# Fitting an antibody Fv to a DUF3024 protein

A phenylalanine stands out among the leucines, valine and acidic residues near the start of this target, a bacterial DUF3024 domain-containing protein. Here an antibody Fv is mutated against that protein, and each design is compared with the current lead, the best design so far. Structures and binding changes alike are computed predictions, not laboratory measurements.

Target sequence: MRNELDLSFRVQGQSVEIFEIRPMWREPDKKIEGSVAKATYVKTSKVWKVYWQRADLKWHSYKPNPQVKTLAEFLEVVDRDEYACFFG

Starting Fv: VH: EVKLVESGGDLVKPGGSLKLSCAASGFTFSKHWMSWVRQTPDKRLEWVATISSGGSETYYPDSVKGRFTISRDNAKNTLYLQMSSLKSEDTAMYYCARAFALWKNLMHYWGQGTTVTVSS VL: DIELTQSPSSLTVTAGEKVTMSCKSSQSLLRKSSGIDGLTWYQQKPGQPPKLLIYWASLRASGVPDRFTGSGSGRDFTLTISSVQAEDLAVYYCQNNQQEPTTFGAGTKLELK

A model of the two together, with the target as the first chain:
């Protein structure tokens, strides 16, 4: 039985969002999504702007790496979580 | 810098036991799934075990299930593999690997390995 | 279990040549909900551990030169090196990381003349 942190992503327009899927407390048959990170592609500068969601549930620029050149770099920045912002 | 250092590999006889360790640094160990992957003398790679970030979930292929136990100590940033009932086919280089946080069993970082030899 | 068949088992080429190698899966590695194929490529140079090269069939890991291209979907995948360099001498492995148990191909060994 799978029952812990499960991460996924979605693509919406020029953005890729990473979110966590987990069972609801006391209702394990139900799943909830928690946003973790987002990258938005800026065509004119050909970069991905990197955001993270803070406790206010708003997207803030990820200051250690506010932009990256490729989607793979974004995913690795999130995976590394050098400053404990994404998985904190 | 992500660093994984395996230790504990040795020469053991069939039926013996051995415990491997992997010291982790350069990342938040408690937030990452960890795995052991072995490379046999014919250079084939075989997944051996995976453990969830908190240690509550463990997974094994049938070839080692019941004989090997993966565990972790998040306070010491250390991953372990307890091996028992060792067989000659368990002879391999054993790698500690950090799975990509987003995808189970995607081995993002690998250690240098520790060699286990099971021989009479 | 998903079987991955890599071909050829070895290649000998001249520096600067284009190289293609194949990884074929006995079952689809496509996750329909996301459109992602759970297919990973590793590079293992002599005396070193495997190194993540490409994941999701086509995303280059950080620091991987753009001469490496992963392509394909479903059951058929290709790794292409557009202009082989001396430092590309290695064994290249594919991995199913979509369905349990995770499995590896037998590898393709790349050698230079």
């Amino acid at each position: 039985m799978r029952n812990e942190l499960d991460l996924s992503f979605r693509v919406q327009g020029q953005s890729v969002e990473i979110f966590e899927i987990r069972p609801m407390w006391r209702e394990p048959d139900k799943k909830i999504e928690g946003s973790v990170a987002k990258a938005t592609y800026v065509k004119t500068s050909k970069v991905w702007k990197v955001y993270w969601q803070r406790a206010d549930l708003k997207w803030h620029s990820y200051k250690p790496n506010p932009q990256v050149k490729t989607l793979a770099e974004f995913l690795e920045v999130v995976d590394r979580d050098e400053y404990a912002c994404f998985f904190g | 810098e992500v660093k994984l250092v395996e230790s504990g590999g040795d020469l053991v006889k069939p039926g013996g036991s051995l415990k491997l360790s992997c010291a982790a640094s350069g990342f938040t160990f408690s937030k990452h799934w960890m795995s052991w992957v072995r490379q046999t003398p014919d250079k084939r790679l075989e997944w051996v075990a995976t453990i969830s970030s908190g240690g509550s979930e463990t997974y094994y292929p049938d070839s080692v299930k019941g004989r090997f136990t993966i565990s972790r100590d998040n306070a010491k940033n250390t991953l372990y593999l307890q091996m028992s009932s060792l067989k000659s086919e368990d002879t391999a280089m054993y790698y500690c690997a950090r799975a990509f946080a987003l995808w189970k069993n995607l081995m993002h970082y690998w250690g240098q390995g520790t060699t286990v030899t099971v021989s009479s | 279990d998903i079987e991955l068949t890599q071909s050829p088992s070895s290649l000998t080429v001249t520096a600067g040549e284009k190289v293609t190698m194949s990884c074929k899966s006995s079952q689809s590695l496509l996750r329909k909900s996301s459109g992602i194929d759970g297919l990973t490529w590793y590079q293992q140079k002599p005396g070193q551990p495997p190194k993540l090269l490409i994941y999701w069939a086509s995303l280059r890991a950080s620091g991987v030169p753009d001469r490496f291209t992963g392509s394909g979907s479903g059951r058929d995948f290709t790794l292409t090196i557009s202009s082989v360099q001396a430092e590309d001498l290695a064994v290249y492995y594919c991995q199913n990381n979509q369905q349990e148990p995770t499995t590896f191909g037998a590898g393709t060994k790349l050698e230079l003349k």

Numbering is sequential along each chain and follows no antibody scheme. Binder residues are marked VH or VL, while unmarked residues, such as that phenylalanine, Phe9, belong to the target.

## CDR-H3 and the VL loops

VH F100N + VL W56D is disfavored by the calculation relative to the starting Fv, which remains the current lead. Aromatic side chains in CDR-H3 and CDR-L2 give way to small polar ones. Neither design settles into a reliable pose, so contacts cannot explain the difference.

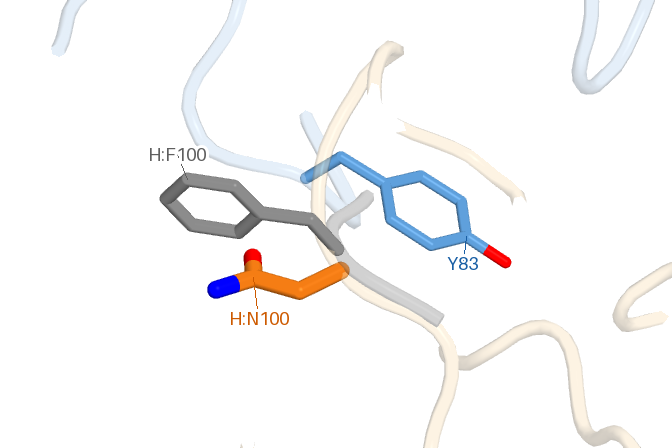
VH F100N with target Tyr83, the old binder overlaid on the new pose, showing the old side chain in gray, the new one in orange and the target in blue. Here and below, any dashes link polar atoms that lie close in one sampled model; the discussion ignores those that don't recur across predictions.

VL S62V outperforms the start in silico and becomes the current lead. The Fv now has a defined pose, with this CDR-L2 valine resting on Ala72, Glu73 and Glu76 of a target helix. Valine plausibly suits the nonpolar surface formed by the alanine and the carbon stems of the glutamates.

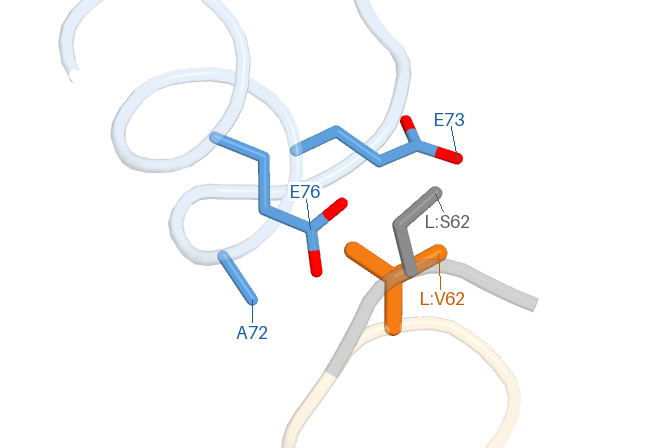
VL S62V beside target Ala72, Glu73 and Glu76.

The calculation favors VL S34N + VL N97A, and both mutations are carried forward. In CDR-L1, VL Asn34 lies against Phe9, whereas the serine had no lasting partner. VL position 97 has no consistent target contact in either form, and VH Trp33 leaves Glu4. Covering Phe9 may help, but the two mutations are not tested apart.

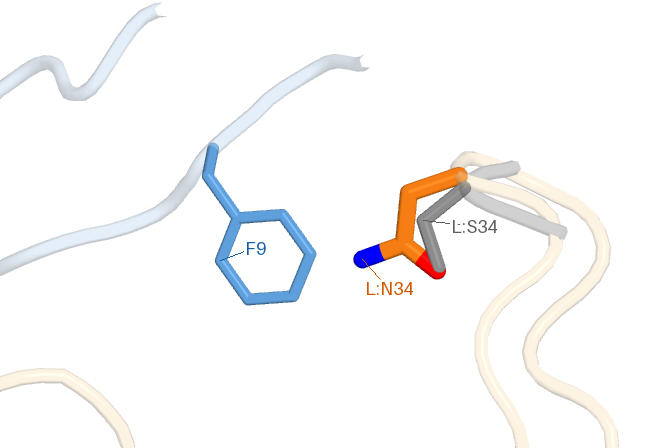
VL S34N next to target Phe9, with the old binder overlaid on the new pose.

## The VH loops between strand and helix

VH W33Y + VH F100R underperforms the current lead by a wide margin in silico. VH Trp33 only grazed Leu5, but VH Phe100 lay against Leu75 and Asp79, and the mutant has no dependable pose. Arginine might seem a natural partner for Asp79, yet a charge may be costly next to the nonpolar Leu75.

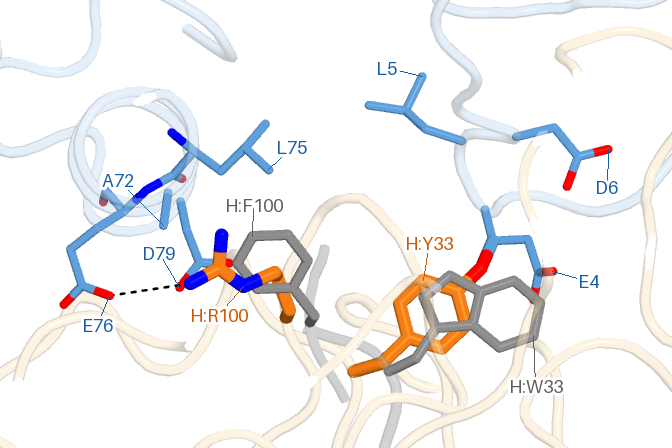
VH W33Y + VH F100R with target Glu4, Leu5, Leu75, Asp79 and their neighbors.

VH A101K + VL N34L is disfavored by the calculation. VH Lys101 keeps the alanine's backbone hydrogen bond to Asp79, adds a bond to that residue's main chain and reaches Phe87. VL Leu34 covers Phe9, as the asparagine did. These contacts do not explain the decline, though partly burying a lysine could carry a cost.

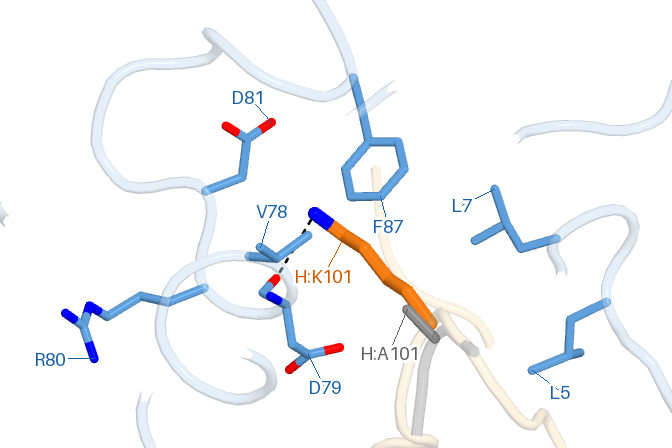
VH A101K among target residues including Leu5, Leu7, Asp79 and Phe87.

With VH A101I + VH L102I, the design outperforms in silico and takes over as the current lead. VH Ile101 retains the hold on Asp79 and extends to Leu5, Leu7 and Phe87. VH Ile102 trades Leu7 for Phe9 while staying on Ile18 and Leu75. Elsewhere, VH Ser56 settles against Glu4, VL Ile36 against Val11 and VL Trp56 against Leu71. Together, the branched side chains appear to fill the hydrophobic surface between strands and helix more snugly.

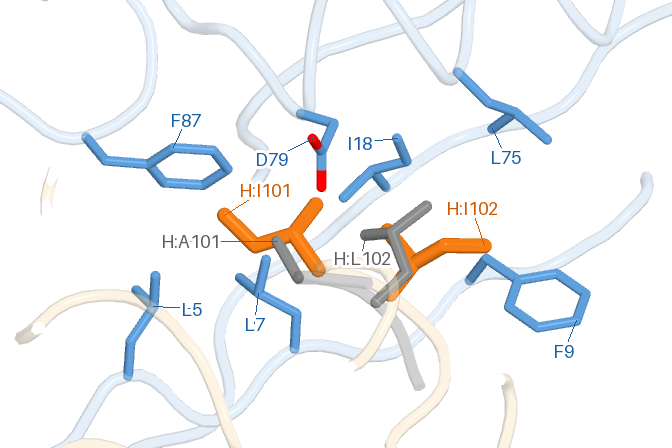
VH A101I + VH L102I with target Leu5, Leu7, Phe9, Ile18, Leu75, Asp79 and Phe87.

The calculation disfavors VH S56T + VH F100Y + VL R31G + VL W56F. VH Thr56 preserves the serine's bonds to Glu4, and VH Tyr100 exchanges packing against Glu76 for a bond to its backbone. VL Gly31 gives up a faint touch on Phe9, while the smaller VL Phe56 keeps Phe9 but no longer spans to Leu71 and Leu75. The salt bridge from VH Lys31 to Asp81 also goes, as does VL Ile36's contact with Val11. Reduced hydrophobic coverage is one possible cause.

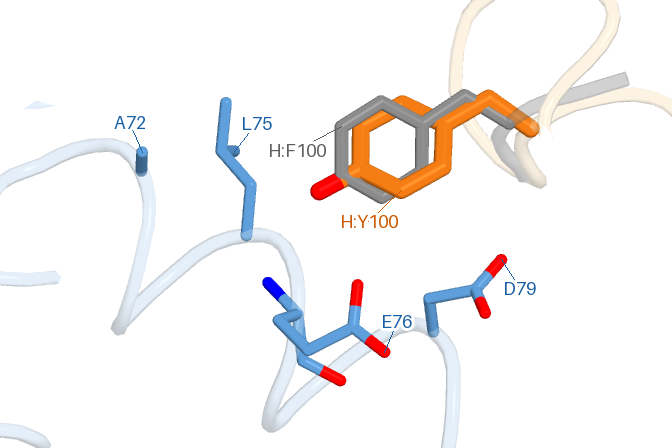
VH F100Y alongside target Ala72, Leu75, Glu76 and Asp79.

## CDR-H2, CDR-H3 and the VL framework

VH G55K + VH S56N + VH I101N + VH H108Y underperforms in silico. The pose shifts, and VH positions 55 and 56 both release Glu4, with further losses around Glu4 and Leu5. VH Asn101 keeps the backbone bond to Asp79 but none of the isoleucine's packing, and VH Tyr108 leans on Glu76 where histidine hydrogen-bonded to it. A new contact between VH Tyr59 and Met1 apparently cannot compensate.

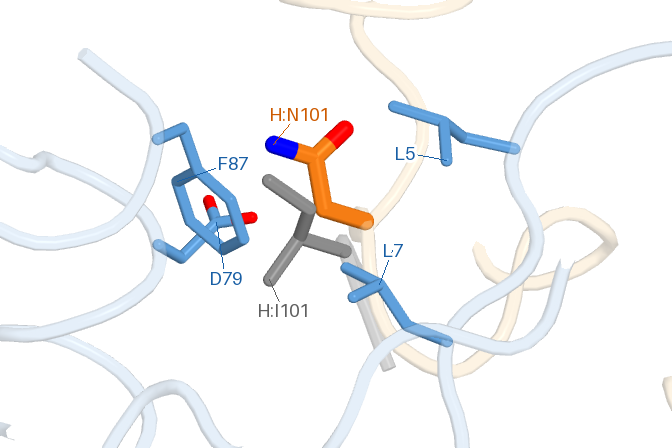
VH I101N with target Leu5, Leu7, Asp79 and Phe87.

VH I101L + VL Y55E is strongly disfavored by the calculation. VH Leu101 still meets Leu7, Asp79 and Phe87, but loses Leu5 and the backbone bond to Asp79. In the framework, VL Tyr55 rested on Leu75, whereas glutamate only skims Ala72 and Leu75. VH Phe100 also parts from Glu76. An acid probably fits poorly beside this already acidic helix, though leucine's different branching may contribute.

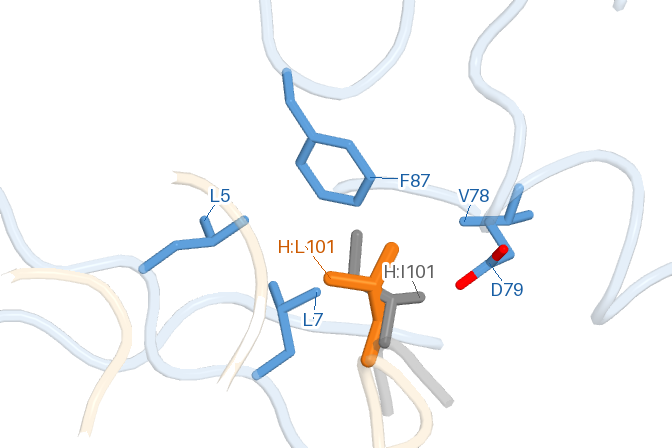
VH I101L amid target Leu5, Leu7, Val78, Asp79 and Phe87.

In silico, VH G54N + VH I102M underperforms the current lead. The backbone bond from VH Gly54 to Glu4 dwindles to a glancing contact, and VH Lys31, VH Trp33 and VH Ser53 lose interactions with Leu5. VH Met102 keeps Ile18 and Leu75 but swaps Phe9 for Leu7. Glycine may allow a turn that presents the CDR-H2 backbone to Glu4 particularly well.

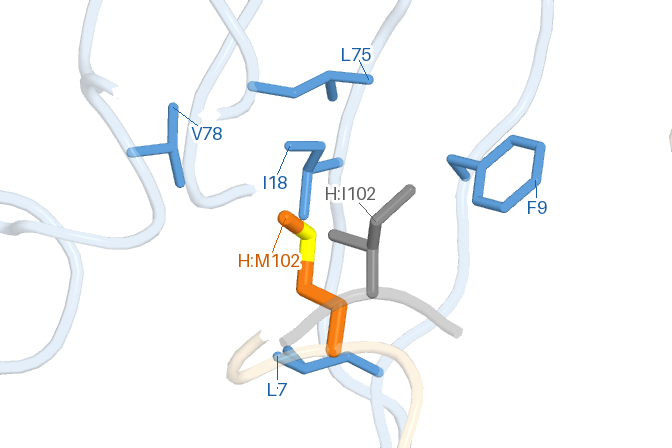
VH I102M with target Leu7, Phe9, Ile18, Leu75 and Val78.

## Along the target helix

The calculation disfavors VL I36L + VL Y55G. VL Leu36 holds Phe9 but misses Val11, and VL Gly55 has no side chain to lay on Leu75. VH Phe100 loses Glu76 and VL Trp56 loses Leu71, suggesting that the tyrosine ring may also support its neighbors.

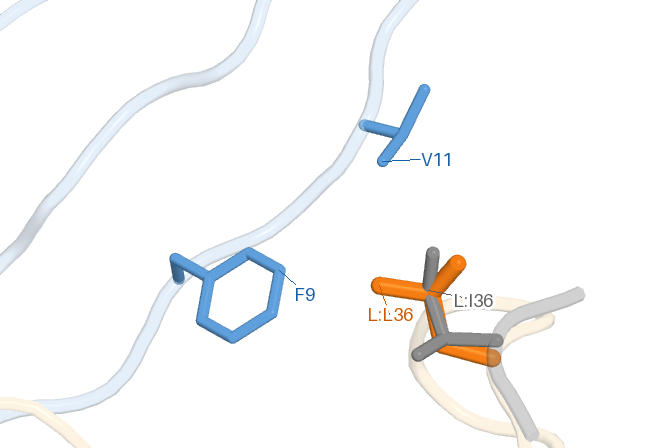
VL I36L beside target Phe9 and Val11.

VH F100W + VL Y55W underperforms in silico. VL Trp55 adds Leu71 and Ala72 to its contact with Leu75, and VH His32 gains a bond to Asp79. However, VH Trp100 retains only Leu75, VL Trp56 loses that leucine, and VL Val62 leaves Glu76. The enlarged rings may be competing for the same stretch of helix.

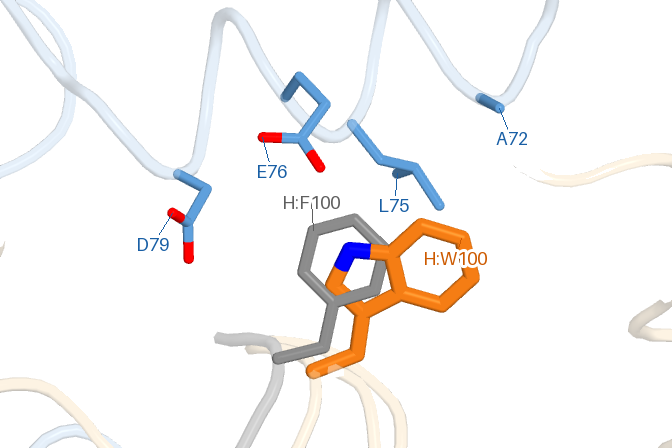
VH F100W with target Ala72, Leu75, Glu76 and Asp79.

VL Y55S + VL L59T is heavily disfavored by the calculation. VL Ser55 falls short of Leu75, and VL Thr59 merely brushes Ala72 where leucine covered Leu71 and Ala72. VL Trp56 loses Leu71 and VL Ile36 loses Val11, although VL Asn34 gains a bond to the Phe9 backbone. Small polar side chains seem to leave the helix's nonpolar face poorly covered.

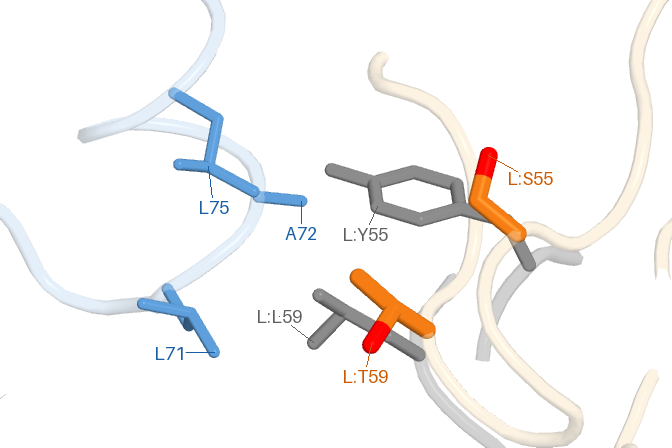
VL Y55S + VL L59T facing target Leu71, Ala72 and Leu75.

VH F100V + VL R60T underperforms sharply in silico. Where VH Phe100 lay across Leu75, Glu76 and Asp79, valine only just reaches Asp79. VH His108 loses its bond to Glu76, and VL Ile36 slips off Val11. VL position 60 hardly meets Ala72 either way, so the shortened VH side chain is the likelier cause, though it is not isolated.

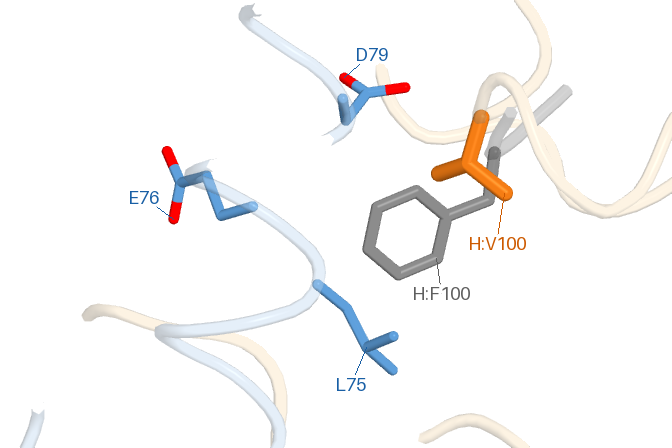
VH F100V near target Leu75, Glu76 and Asp79.

## The acidic edges of the site

On its own, VH S52F is disfavored by the calculation. The serine hydrogen-bonded to Glu4, whereas phenylalanine can only lean against it. VH Lys31 also loses Leu5 and Phe87, and VH Trp33 its bond to the Leu5 backbone. A small hydrogen-bond donor appears to suit this spot better than a bulky ring.

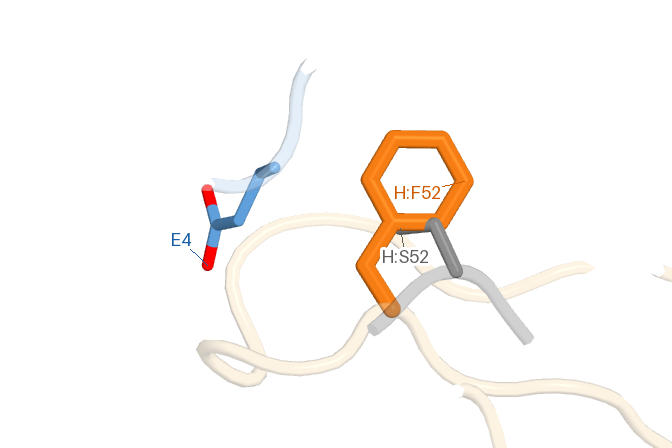
VH S52F next to target Glu4.

VH K31R + VH S53R + VH F100L + VL I36V outperforms in silico, and all four mutations enter the current lead. VH Arg53 keeps the backbone bond to Glu4 and replaces the serine's other bonds with a salt bridge to Asp6 and packing against Asp6 and Leu7. Much else loosens. VH Arg31 keeps Phe87 but drops Leu5 and Asp81, VH Leu100 only grazes Leu75, and VL Val36 sits lightly on Phe9 and Val11. VH Trp33 and VH Ile101 leave Leu5 as well. The new salt bridge may outweigh these losses, but the credit belongs to the set.

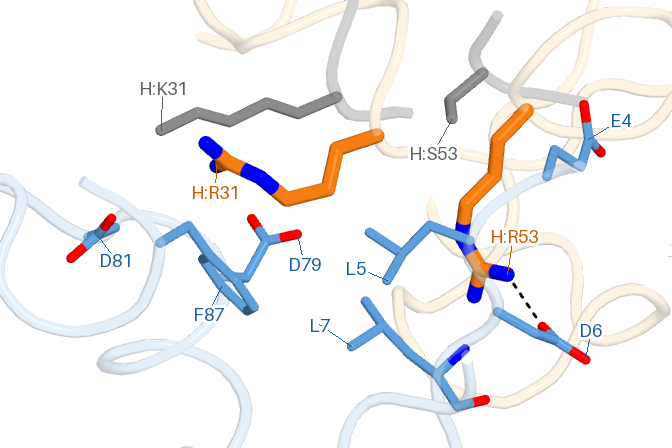
VH K31R + VH S53R with target residues including Glu4, Asp6, Leu7, Asp81 and Phe87.

VH H32Y comes out about level in the calculation, so the current lead stands. The histidine scarcely reached Asp79, while tyrosine lies against it and bonds to both its side chain and its backbone. Meanwhile VH His108 loses its bond to Glu76, which may cancel the gain.

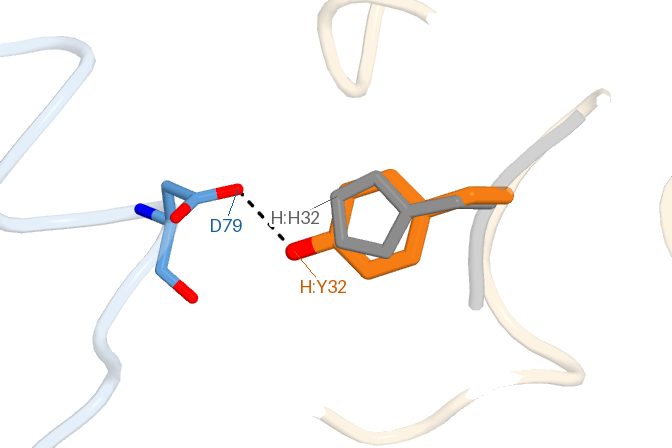
VH H32Y beside target Asp79.

VH H32Y + VH H108L is favored by the calculation, and both mutations are kept. VH Tyr32 bonds to the Asp79 backbone, and VH Leu108 lightly touches Glu76 and Asp79 in place of the histidine's bond to Glu76. VH Leu100 now rests on Asp79, the VH Ile101 backbone bonds to it, and VL Tyr55 bonds to the Ala72 backbone. Some packing is lost, by VH Arg53 at Asp6 and VL Val62 at Ala72. Since VH H32Y alone is neutral, VH H108L makes the difference in this background, perhaps by letting its neighbors settle onto the helix.

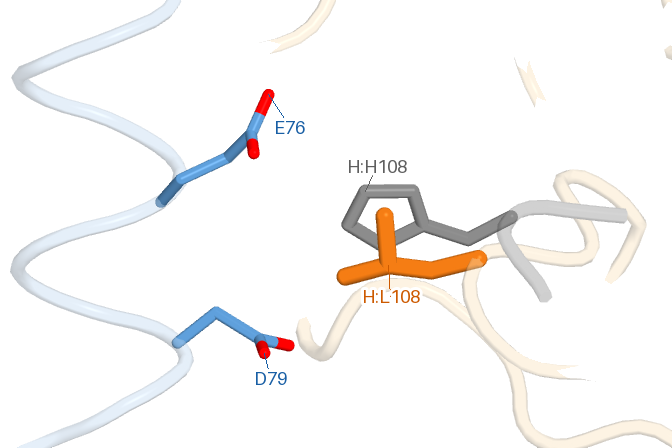
VH H108L with target Glu76 and Asp79.

## The interface as a whole

This last design is the best overall. It has a confidently modelled interface and far outperforms the start in silico. It carries K31R + H32Y + S53R + F100L + A101I + L102I + H108L in VH, and S34N + I36V + S62V + N97A in VL.

Final Fv: VH: EVKLVESGGDLVKPGGSLKLSCAASGFTFSRYWMSWVRQTPDKRLEWVATISRGGSETYYPDSVKGRFTISRDNAKNTLYLQMSSLKSEDTAMYYCARALIIWKNLMLYWGQGTTVTVSS VL: DIELTQSPSSLTVTAGEKVTMSCKSSQSLLRKSNGVDGLTWYQQKPGQPPKLLIYWASLRAVGVPDRFTGSGSGRDFTLTISSVQAEDLAVYYCQNAQQEPTTFGAGTKLELK

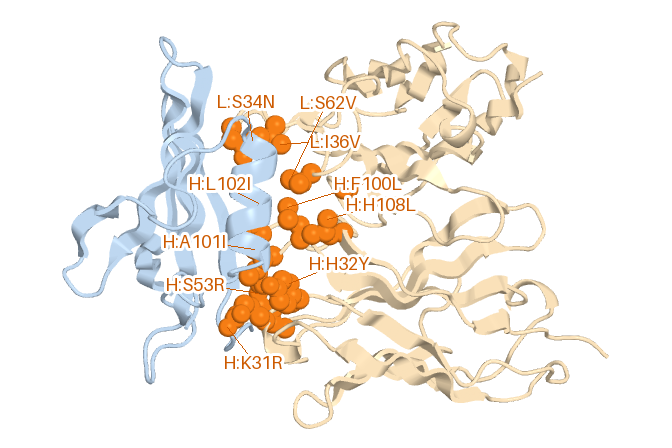
The final complex, with the target in pale blue, the binder in pale orange and side chains that differ from the start as orange spheres.

The predictions favor a hydrophobic center with polar partners for the surrounding acids. In the center, isoleucines at VH 101 and 102 cover Leu7, Phe9, Ile18 and Phe87, while VH Trp103 and VL Val36 help enclose Phe9. The helix suits aromatic VL Tyr55 and VL Trp56, flanked by aliphatic VL Leu59 and VL Val62. At the edges, the backbone and serines of VH 52 to 56 cradle Glu4, VH Arg53 pairs with Asp6, and VH Arg98 pairs with Asp79. Near Asp79, the calculation also favors VH Leu108 together with VH Tyr32, and accepts phenylalanine or leucine at VH 100.

The predictions argue against a bulky ring at VH 52. Less directly, since these mutations come in combinations, they argue against replacing the glycines at VH 54 and 55 or VL Tyr55, shrinking VL Trp56 or VL Leu59, and placing polar or charged side chains at VH 100 and 101.